Antibody variants against the head-tail connector protein

The target is the head-tail connector protein: MNMYIDYEFYSALGGEIPQDEFNKYAIRATKYIDYNTFNRIEEVTEEIKIATCEIADLIYKSNLEGNKEVQSESIGSHSVTYSTNNKTIEQKAYDILKMYLDSDLLYRGV

The starting antibody Fv: VH: QVQLVQSGAEVKKPGASVKVSCKASGYNFIKYATNWMRQAPGQGLEWMGWIYLYRNVAKYADKFQGRVTFTLDTSISTAYMELSRLRSDDTAVYYCARGLSNYTDLAYWGQGTLVTVSS VL: DVVMTQSPLSLPVTLGQPASISCRSSQSVVSGDGKNELHWYLQKPGQSPQLLIYKASNRASGVPDRFSGSGSGTDFTLKISRVEAEDVGVYYCMQSLNLTFTFGQGTKLEIK

Folding the sequences together gives this model.
């Protein structure tokens, strides 16, 4: 499964991405979640689907804003992204994950 | 313990508005959508829509689009439903419920609020 | 819109006997992840609805095992193996596909 959401679910939540661009951002959001959960997801819950929608929107919105901040690095690869609103895109995306996913999925311990 | 406690019964005239409150406790209020339903006397359940804080998004059933507004006050964990331009056929018990505990199962319901619309 | 049709609408049952309620949707309620977005509720007289069965076949917490749900796609069934007096009320199916919710008309269960 390369996307945790389809366009019908995303659109039902009031998603902002045009249908013809949706797959690109849904795939990136899915990869971001897999990376930060260390591929631990065995069942796609509704929490995971909503988190995927929020992260997809975050990535899409950041590409549209046209601000001066550096966004040259990928959000789903531990890349550092800078923003004018006191949090990086990476920090905002991780806050979304903490909102929806169990801490067991996000644990980074040795 | 999850609880949803609604405001008391209301009597309104046609053309007025009503605002029903739903105070939540026992869970992370911003993590879950709040759904609204109604039930006219002797009739079945009817979904009106939901509101979800994280996206600040509301979805309204087509029948109610343009007459209903959902809002939230996170400081007191309270959701609101306001229905405008009331008609006599809006007489019903109005329920809030927490959706999205698998996000779709409406596991927890408020006690209901009777709204009577009469001249 | 997905239309949910229940049958029967009125169900008189002898105490201790089984009961069965059918729910049919106008289109499939299977989500993209393969789950049936179909749920069952009981509204006892004078009370708010309570969840009985979620995702077609899963009993909610505290629901007796005499209640069971089955079916997939468009056709779903709620069964009560032995009806008790406390089971009186109106039973609703509800679909939740794509976070848009529709209730069936309700089935009134009464002890005859």
């Amino acid at each position: 499964m390369n996307m945790y959401i389809d366009y019908e679910f995303y659109s039902a939540l009031g998603g902002e991405i045009p249908q013809d661009e949706f797959n690109k951002y849904a795939i990136r959001a899915t990869k971001y979640i897999d990376y930060n959960t260390f591929n631990r997801i065995e069942e796609v819950t509704e929490e995971i689907k909503i988190a995927t929608c929020e992260i997809a929107d975050l990535i899409y919105k950041s590409n549209l804003e046209g601000n001066k901040e550096v966004q040259s690095e990928s959000i789903g690869s531990h890349s550092v992204t800078y923003s004018t609103n006191n949090k990086t895109i990476e920090q905002k995306a991780y806050d979304i994950l903490k909102m929806y996913l169990d801490s067991d999925l996000l644990y980074r311990g040795v | 313990q999850v609880q949803l406690v609604q405001s008391g019964a209301e009597v309104k005239k046609p053309g007025a508005s009503v605002k029903v409150s739903c105070k939540a406790s026992g869970y992370n209020f911003i993590k879950y959508a709040t759904n609204w339903m109604r039930q006219a006397p002797g009739q079945g359940l009817e979904w009106m829509g939901w509101i979800y804080l994280y996206r600040n998004v509301a979805k309204y059933a087509d029948k109610f689009q343009g007459r209903v507004t959902f809002t939230l006050d996170t400081s007191i964990s309270t959701a609101y439903m306001e229905l405008s331009r009331l008609r006599s056929d809006d007489t019903a018990v109005y329920y809030c419920a927490r959706g999205l505990s698998n996000y779709t199962d409406l596991a927890y319901w408020g006690q209901g609020t009777l709204v009577t619309v009469s001249s | 819109d997905v239309v949910m049709t229940q049958s029967p609408l009125s169900l008189p049952v002898t105490l201790g006997q089984p009961a069965s309620i059918s729910c049919r949707s106008s289109q499939s309620v299977v989500s993209g992840d393969g789950k049936n977005e179909l749920h069952w509720y009981l509204q006892k007289p004078g009370q708010s609805p309570q969840l009985l069965i979620y995702k077609a076949s899963n009993r909610a917490s505290g629901v007796p095992d005499r209640f069971s749900g089955s079916g997939s796609g468009t056709d779903f069934t709620l069964k009560i193996s032995r009806v008790e007096a406390e089971d009186v009320g109106v039973y609703y199916c509800m679909q939740s596909l794509n976070l848009t919710f529709t209730f069936g008309q309700g089935t009134k269960l009464e002890i005859k």

All structures and outcomes here are computed predictions, and none has been measured.

Round 1 makes the change Y103I in CDR-H3 of VH (each chain is numbered sequentially). VH Tyr103 rests against target Ile50 and forms a backbone hydrogen bond to target Glu46. The change is predicted to be strongly advantageous, and this variant becomes the incumbent, the best design so far and the basis for the next change. Isoleucine keeps both contacts. Elsewhere, VH Lys31, Arg55 and Ser101 gain contact with target Met99, Leu13 and Glu46 respectively, and VL Glu37 no longer sits close to the like-charged Glu46. The smaller hydrophobic side chain probably lets the whole interface settle better.

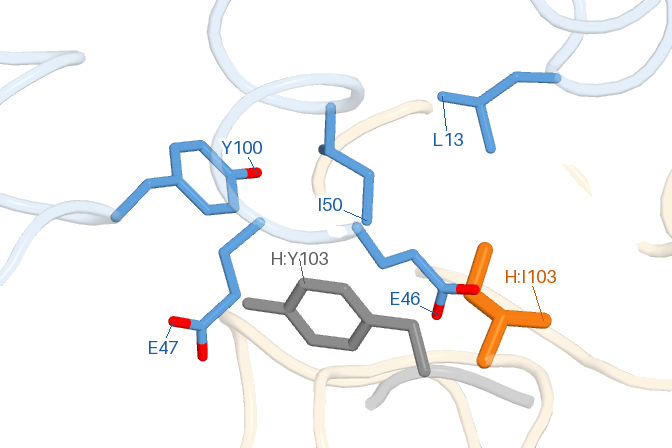
VH Y103I, with the old side chain in gray, the new one in orange, and target Leu13, Glu46, Glu47, Ile50 and Tyr100 in blue. Throughout, dashed lines are the polar contacts of just the one model drawn; the text goes by what most predictions agree on, which may be fewer bonds.

Round 2 tries VH S101Y in the same loop, where serine touches target Glu46. This is predicted to be damaging, so the incumbent stands. Tyrosine lies against target Glu47 instead, VH Asn102 loses its backbone hydrogen bond to Glu46, and VH Arg55 loses its hold on target Leu13. The bulky ring may push the loop out of position.

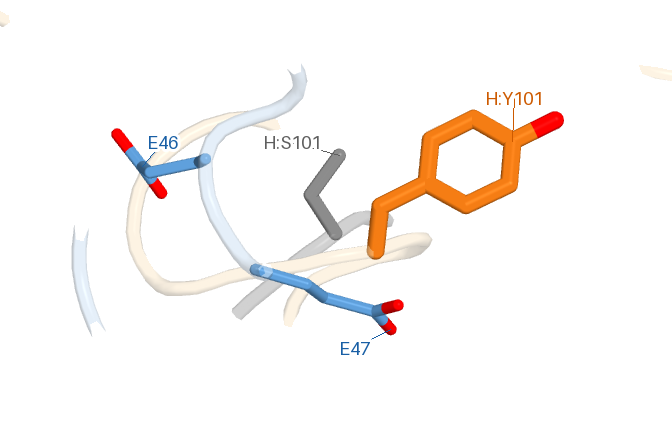
VH S101Y beside target Glu46 and Glu47.

Round 3 moves to CDR-H2 with VH Y52W. The tyrosine contacts target Leu13, Ile50 and Tyr100 and hydrogen-bonds to Tyr100. The swap is predicted to be damaging and is dropped. Tryptophan touches the same residues without the hydrogen bond, and the salt bridge from VL Lys55 to target Glu46 disappears. The larger ring plausibly fits this space less well.

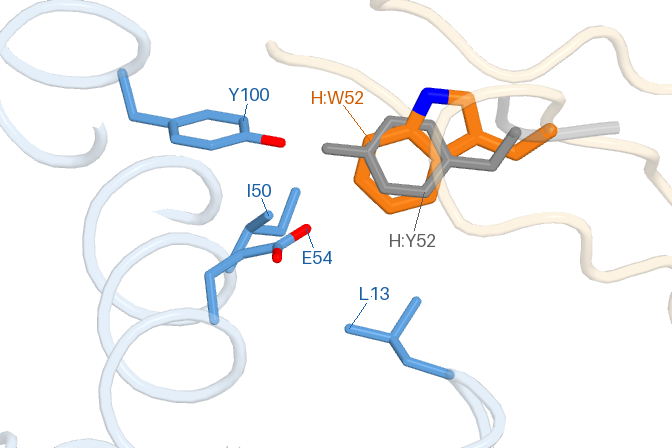
VH Y52W among target Leu13, Ile50, Glu54 and Tyr100.

In round 4, VH N102P replaces a CDR-H3 asparagine that touches target Ile50 and makes a backbone hydrogen bond to target Glu46. Proline is predicted to be advantageous and joins the incumbent. It gives up the hydrogen bond but nestles against target Glu46, Glu47 and Ile50, while VL Asp33 reaches target Val44. Glu46 loses both a repulsive neighbor, VH Asp105, and its salt bridge with VL Lys55. A closer fit along the target helix may outweigh the lost bonds.

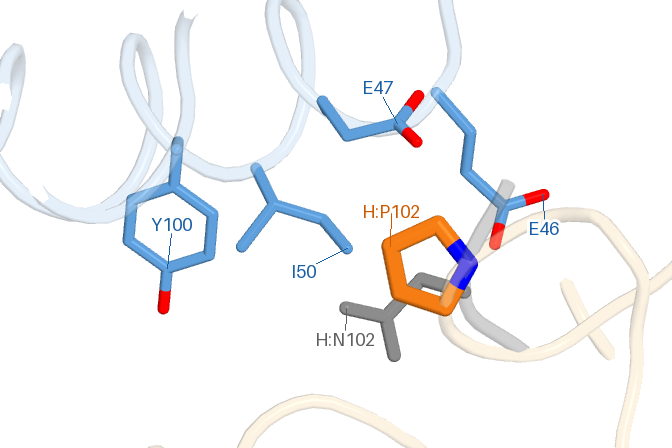
VH N102P with target Glu46, Glu47, Ile50 and Tyr100.

Round 5 tests VH P102K, replacing the proline that lies along target Glu46, Glu47 and Ile50. The change is predicted to be damaging, and proline stays. Lysine restores the backbone hydrogen bond to Glu46 and touches target Glu47, Ile50 and Tyr100, so the contacts do not readily explain the decline.

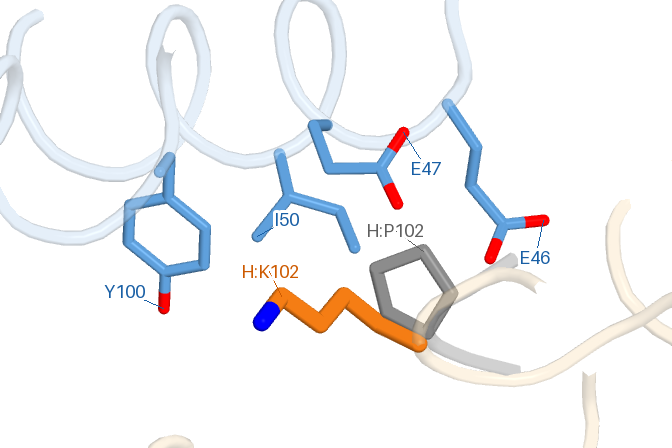
VH P102K with target Glu46, Glu47, Ile50 and Tyr100.

Round 6 introduces VH Y54P in CDR-H2, where tyrosine leans on target Glu54, Met99 and Tyr100. Predicted to be advantageous, the change is carried forward. Proline only grazes target Glu54 and Tyr100, so added contact cannot be the reason. Its ring restricts the backbone and may steady the loop.

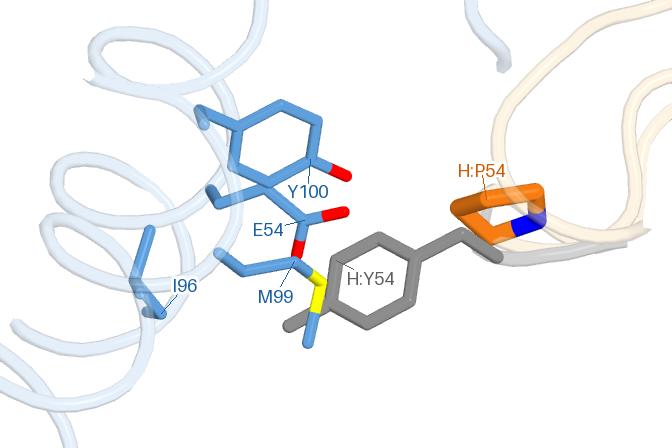
VH Y54P near target Glu54, Ile96, Met99 and Tyr100.

Round 7 makes VH T104N in CDR-H3. Threonine sits against target Glu46 and forms both backbone and side-chain hydrogen bonds with it. Asparagine is predicted to be tolerated, ranking about level with the incumbent, and is not adopted. Only the backbone bond survives, but VH Ser101 gains a hydrogen bond to Glu46, which may compensate.

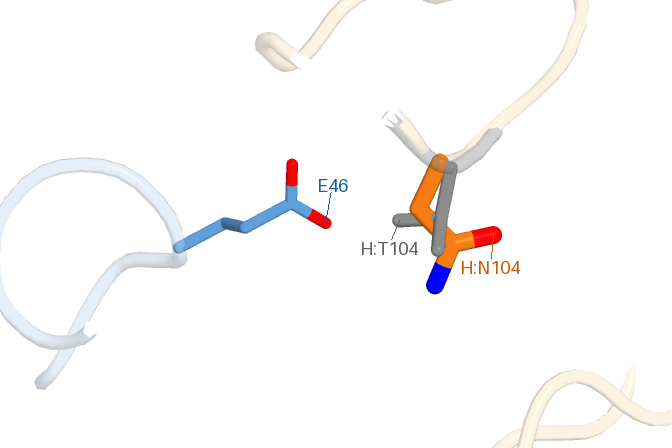
VH T104N next to target Glu46.

Round 8 applies VH S101A to the serine touching target Glu46. The predicted effect is neutral, and serine remains. Alanine keeps the contact, which suggests that the hydroxyl contributes little.

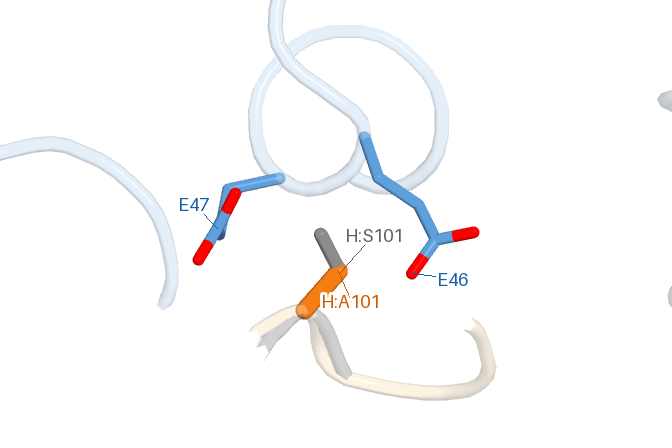
VH S101A beside target Glu46 and Glu47.

In round 9, VH V57K replaces a CDR-H2 valine that contacts target Leu13. This is predicted to be tolerated, leaving the incumbent in place. Lysine touches both Leu13 and target Gly14, and its hydrocarbon stem probably stands in for valine.

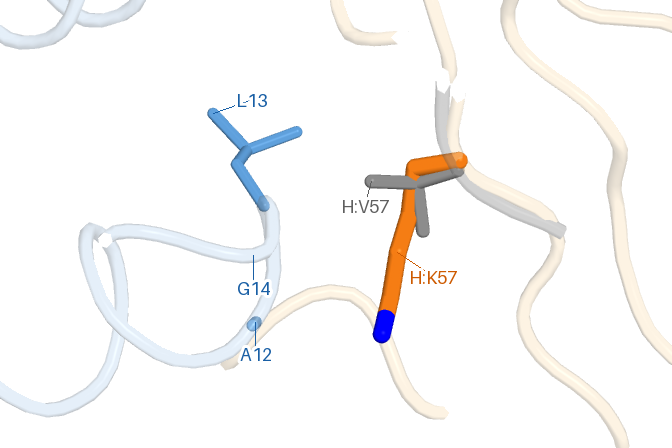
VH V57K near target Ala12, Leu13 and Gly14.

Round 10 tries VH S101K, again at the serine against target Glu46. Lysine is predicted to be tolerated and is not kept. It preserves that contact and adds a salt bridge to target Glu47. The cost of stripping water from the charges and ordering a flexible side chain may cancel the attraction.

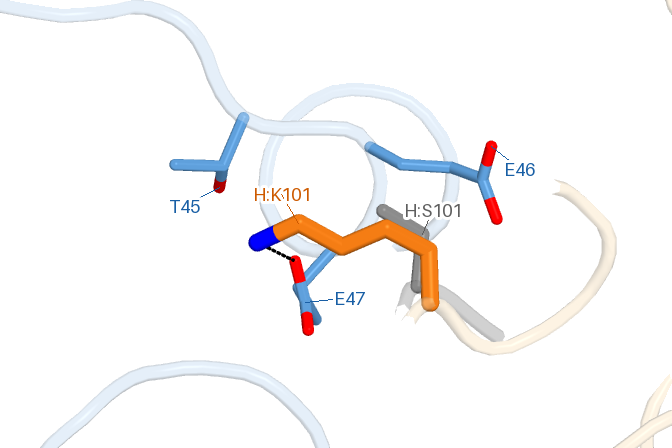
VH S101K with target Thr45, Glu46 and Glu47.

Round 11 turns to CDR-L1 with VL K35N. The lysine forms a salt bridge with target Glu43 and a hydrogen bond to the backbone of target Val44. The change is predicted to be neutral, so the incumbent holds. Asparagine retains only the hydrogen bond, implying that this salt bridge is dispensable.

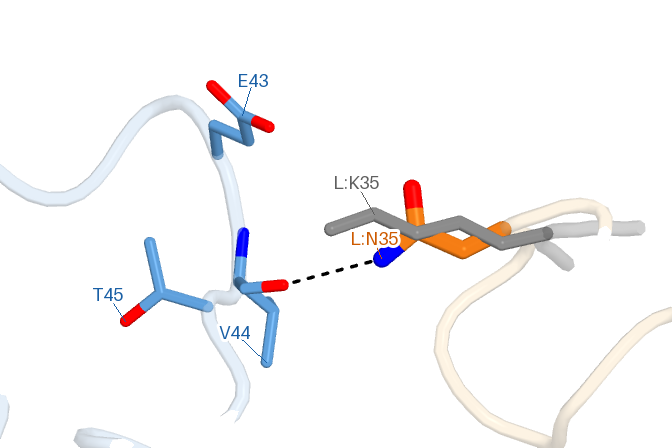
VL K35N alongside target Glu43, Val44 and Thr45.

Round 12 makes VL G32I in the same loop, where glycine just brushes target Asp6. Isoleucine is predicted to be tolerated but does not displace the incumbent. It reaches target Met3, Ile5 and Asp6, and VH Tyr52 gains contact with target Leu13, while VL Asp33 fits less closely against target Lys49. The gains and the loss may offset each other.

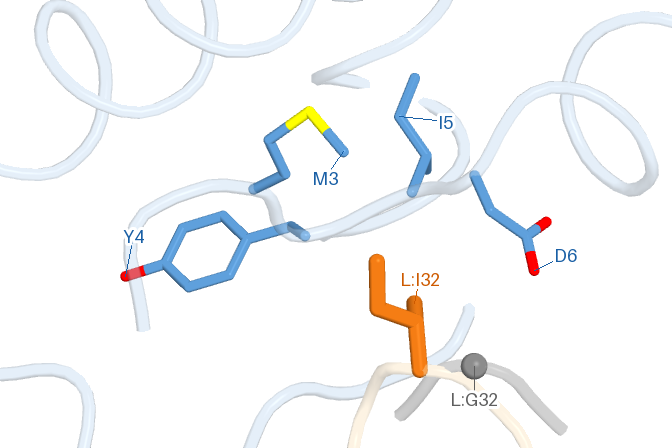
VL G32I near target Met3, Tyr4, Ile5 and Asp6.

Round 13 tests VH Y52F. In the present incumbent, this tyrosine contacts target Ile50 and no longer hydrogen-bonds to target Tyr100. Removing its hydroxyl is predicted to be tolerated, and the incumbent is unchanged. Phenylalanine keeps the Ile50 contact. Together with round 3, this suggests that ring size matters more than the hydroxyl.

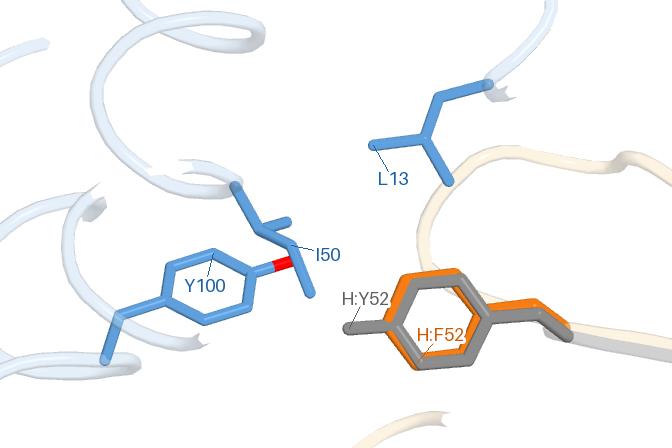
VH Y52F among target Leu13, Ile50 and Tyr100.

In round 14, VH P102R replaces the proline against target Glu46, Glu47 and Ile50. The prediction is neutral, and proline is retained. Arginine makes the contacts that lysine makes in round 5, plus a hydrogen bond to the backbone of target Met99. That bond may be why arginine holds level, although the incumbent also differs between the two rounds.

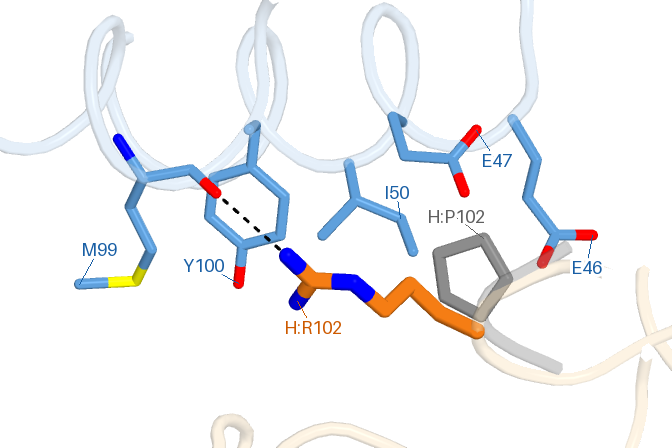
VH P102R with target Glu46, Glu47, Ile50, Met99 and Tyr100.

Round 15 brings VL S31Y to CDR-L1, where serine scarcely reaches target Lys49. The change is predicted to be tolerated and is not carried forward. Tyrosine hydrogen-bonds to the backbones of target Tyr4 and Asp6 and lies against Asp6, Phe9 and Lys49, while VL Asp33 loses close contact with Lys49. The contacts leave it unclear why so much addition brings no benefit.

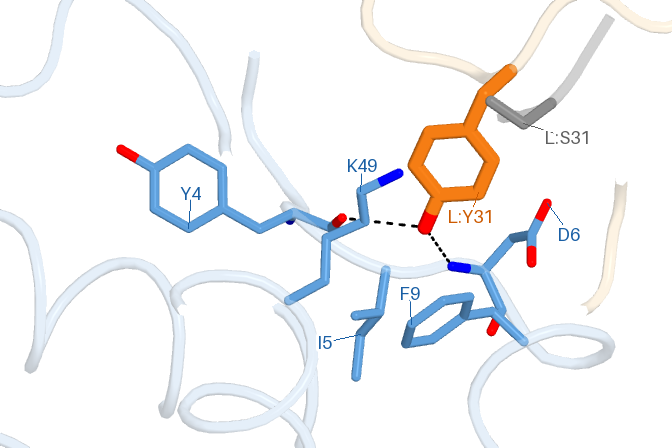
VL S31Y with target Tyr4, Ile5, Asp6, Phe9 and Lys49.

Round 16 tries VL L99W in CDR-L3, where leucine covers target Phe9, Ala12 and Leu13. Tryptophan is predicted to be strongly damaging and is rejected. It touches the same residues and extends to target Glu46. VL Asn98 gains a hydrogen bond to target Glu8, but VH Arg55 no longer rests against Leu13. The rigid indole is probably too large for this hydrophobic patch.

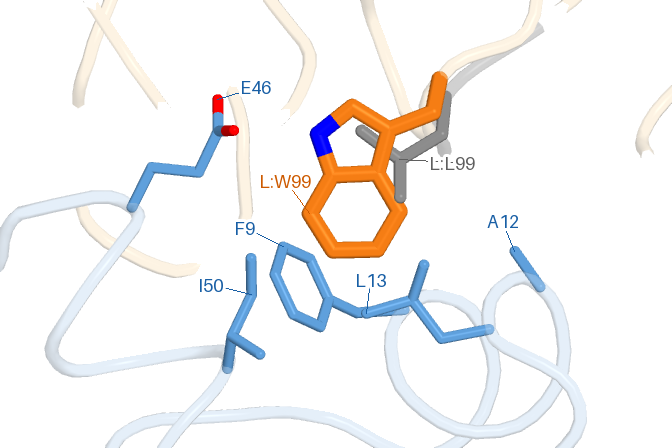
VL L99W among target Phe9, Ala12, Leu13, Glu46 and Ile50.

Round 17 makes VH I103K, at the isoleucine that forms a backbone hydrogen bond to target Glu46. This is predicted to be strongly damaging, and isoleucine stays. The variant cannot be placed reliably on the target, so its contacts are unknown. One plausible cause is the cost of putting a charge near target Leu13 and Ile50, even with an acid nearby.

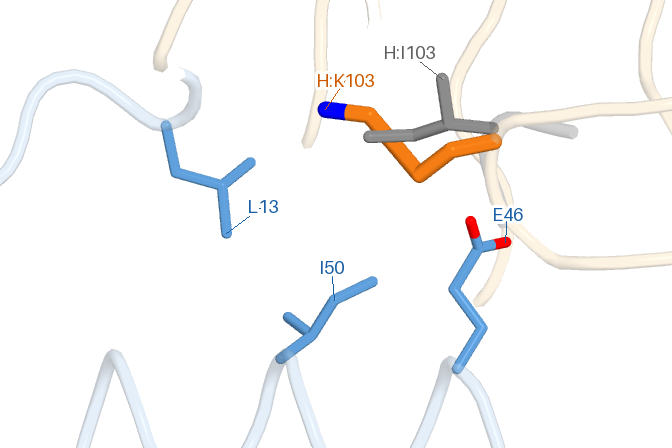
VH I103K with target Leu13, Glu46 and Ile50.

The best design of the series carries VH Y54P, N102P and Y103I, which together are predicted to be strongly advantageous over the start: VH: QVQLVQSGAEVKKPGASVKVSCKASGYNFIKYATNWMRQAPGQGLEWMGWIYLPRNVAKYADKFQGRVTFTLDTSISTAYMELSRLRSDDTAVYYCARGLSPITDLAYWGQGTLVTVSS VL: DVVMTQSPLSLPVTLGQPASISCRSSQSVVSGDGKNELHWYLQKPGQSPQLLIYKASNRASGVPDRFSGSGSGTDFTLKISRVEAEDVGVYYCMQSLNLTFTFGQGTKLEIK

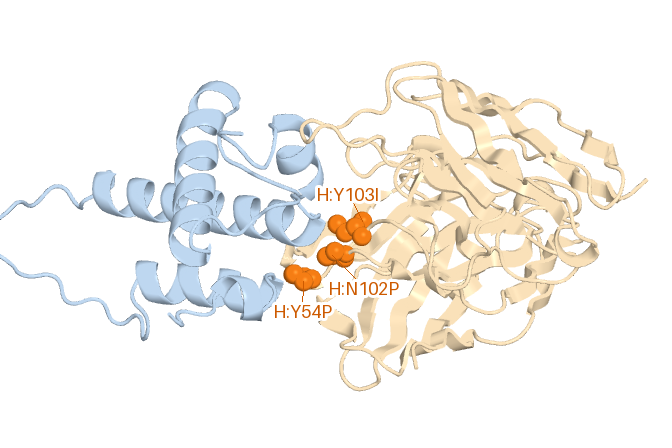
The whole final complex, with the target in pale blue, the binder in pale orange and the side chains that differ from the start as orange spheres.

Against this target, the predictions favor a CDR-H3 that fits closely along the helix bearing target Glu46, Glu47 and Ile50, with backbone hydrogen bonds from VH positions 103 and 104 to Glu46. VH 103 does best with a compact hydrophobic isoleucine, and VH 102 with proline or arginine. VH 104 accepts threonine or asparagine, and VH 101 a small or flexible side chain. In CDR-H2, the favored choices are a single aromatic ring at VH 52 and proline at VH 54, while leucine at VL 99 suits the patch of target Phe9, Ala12 and Leu13. The modelled interface also includes salt bridges from VH Arg55 to target Glu54 and Asp57 and from VL Asp33 to target Lys49, though no round changes either binder residue.

The predictions argue most strongly against lysine at VH 103 and tryptophan at VL 99, and also against tryptophan at VH 52, tyrosine at VH 101 and lysine at VH 102. Extra contacts from CDR-L1 and added positive charge bring no predicted gain, so the size and shape of the central side chains appear to matter most.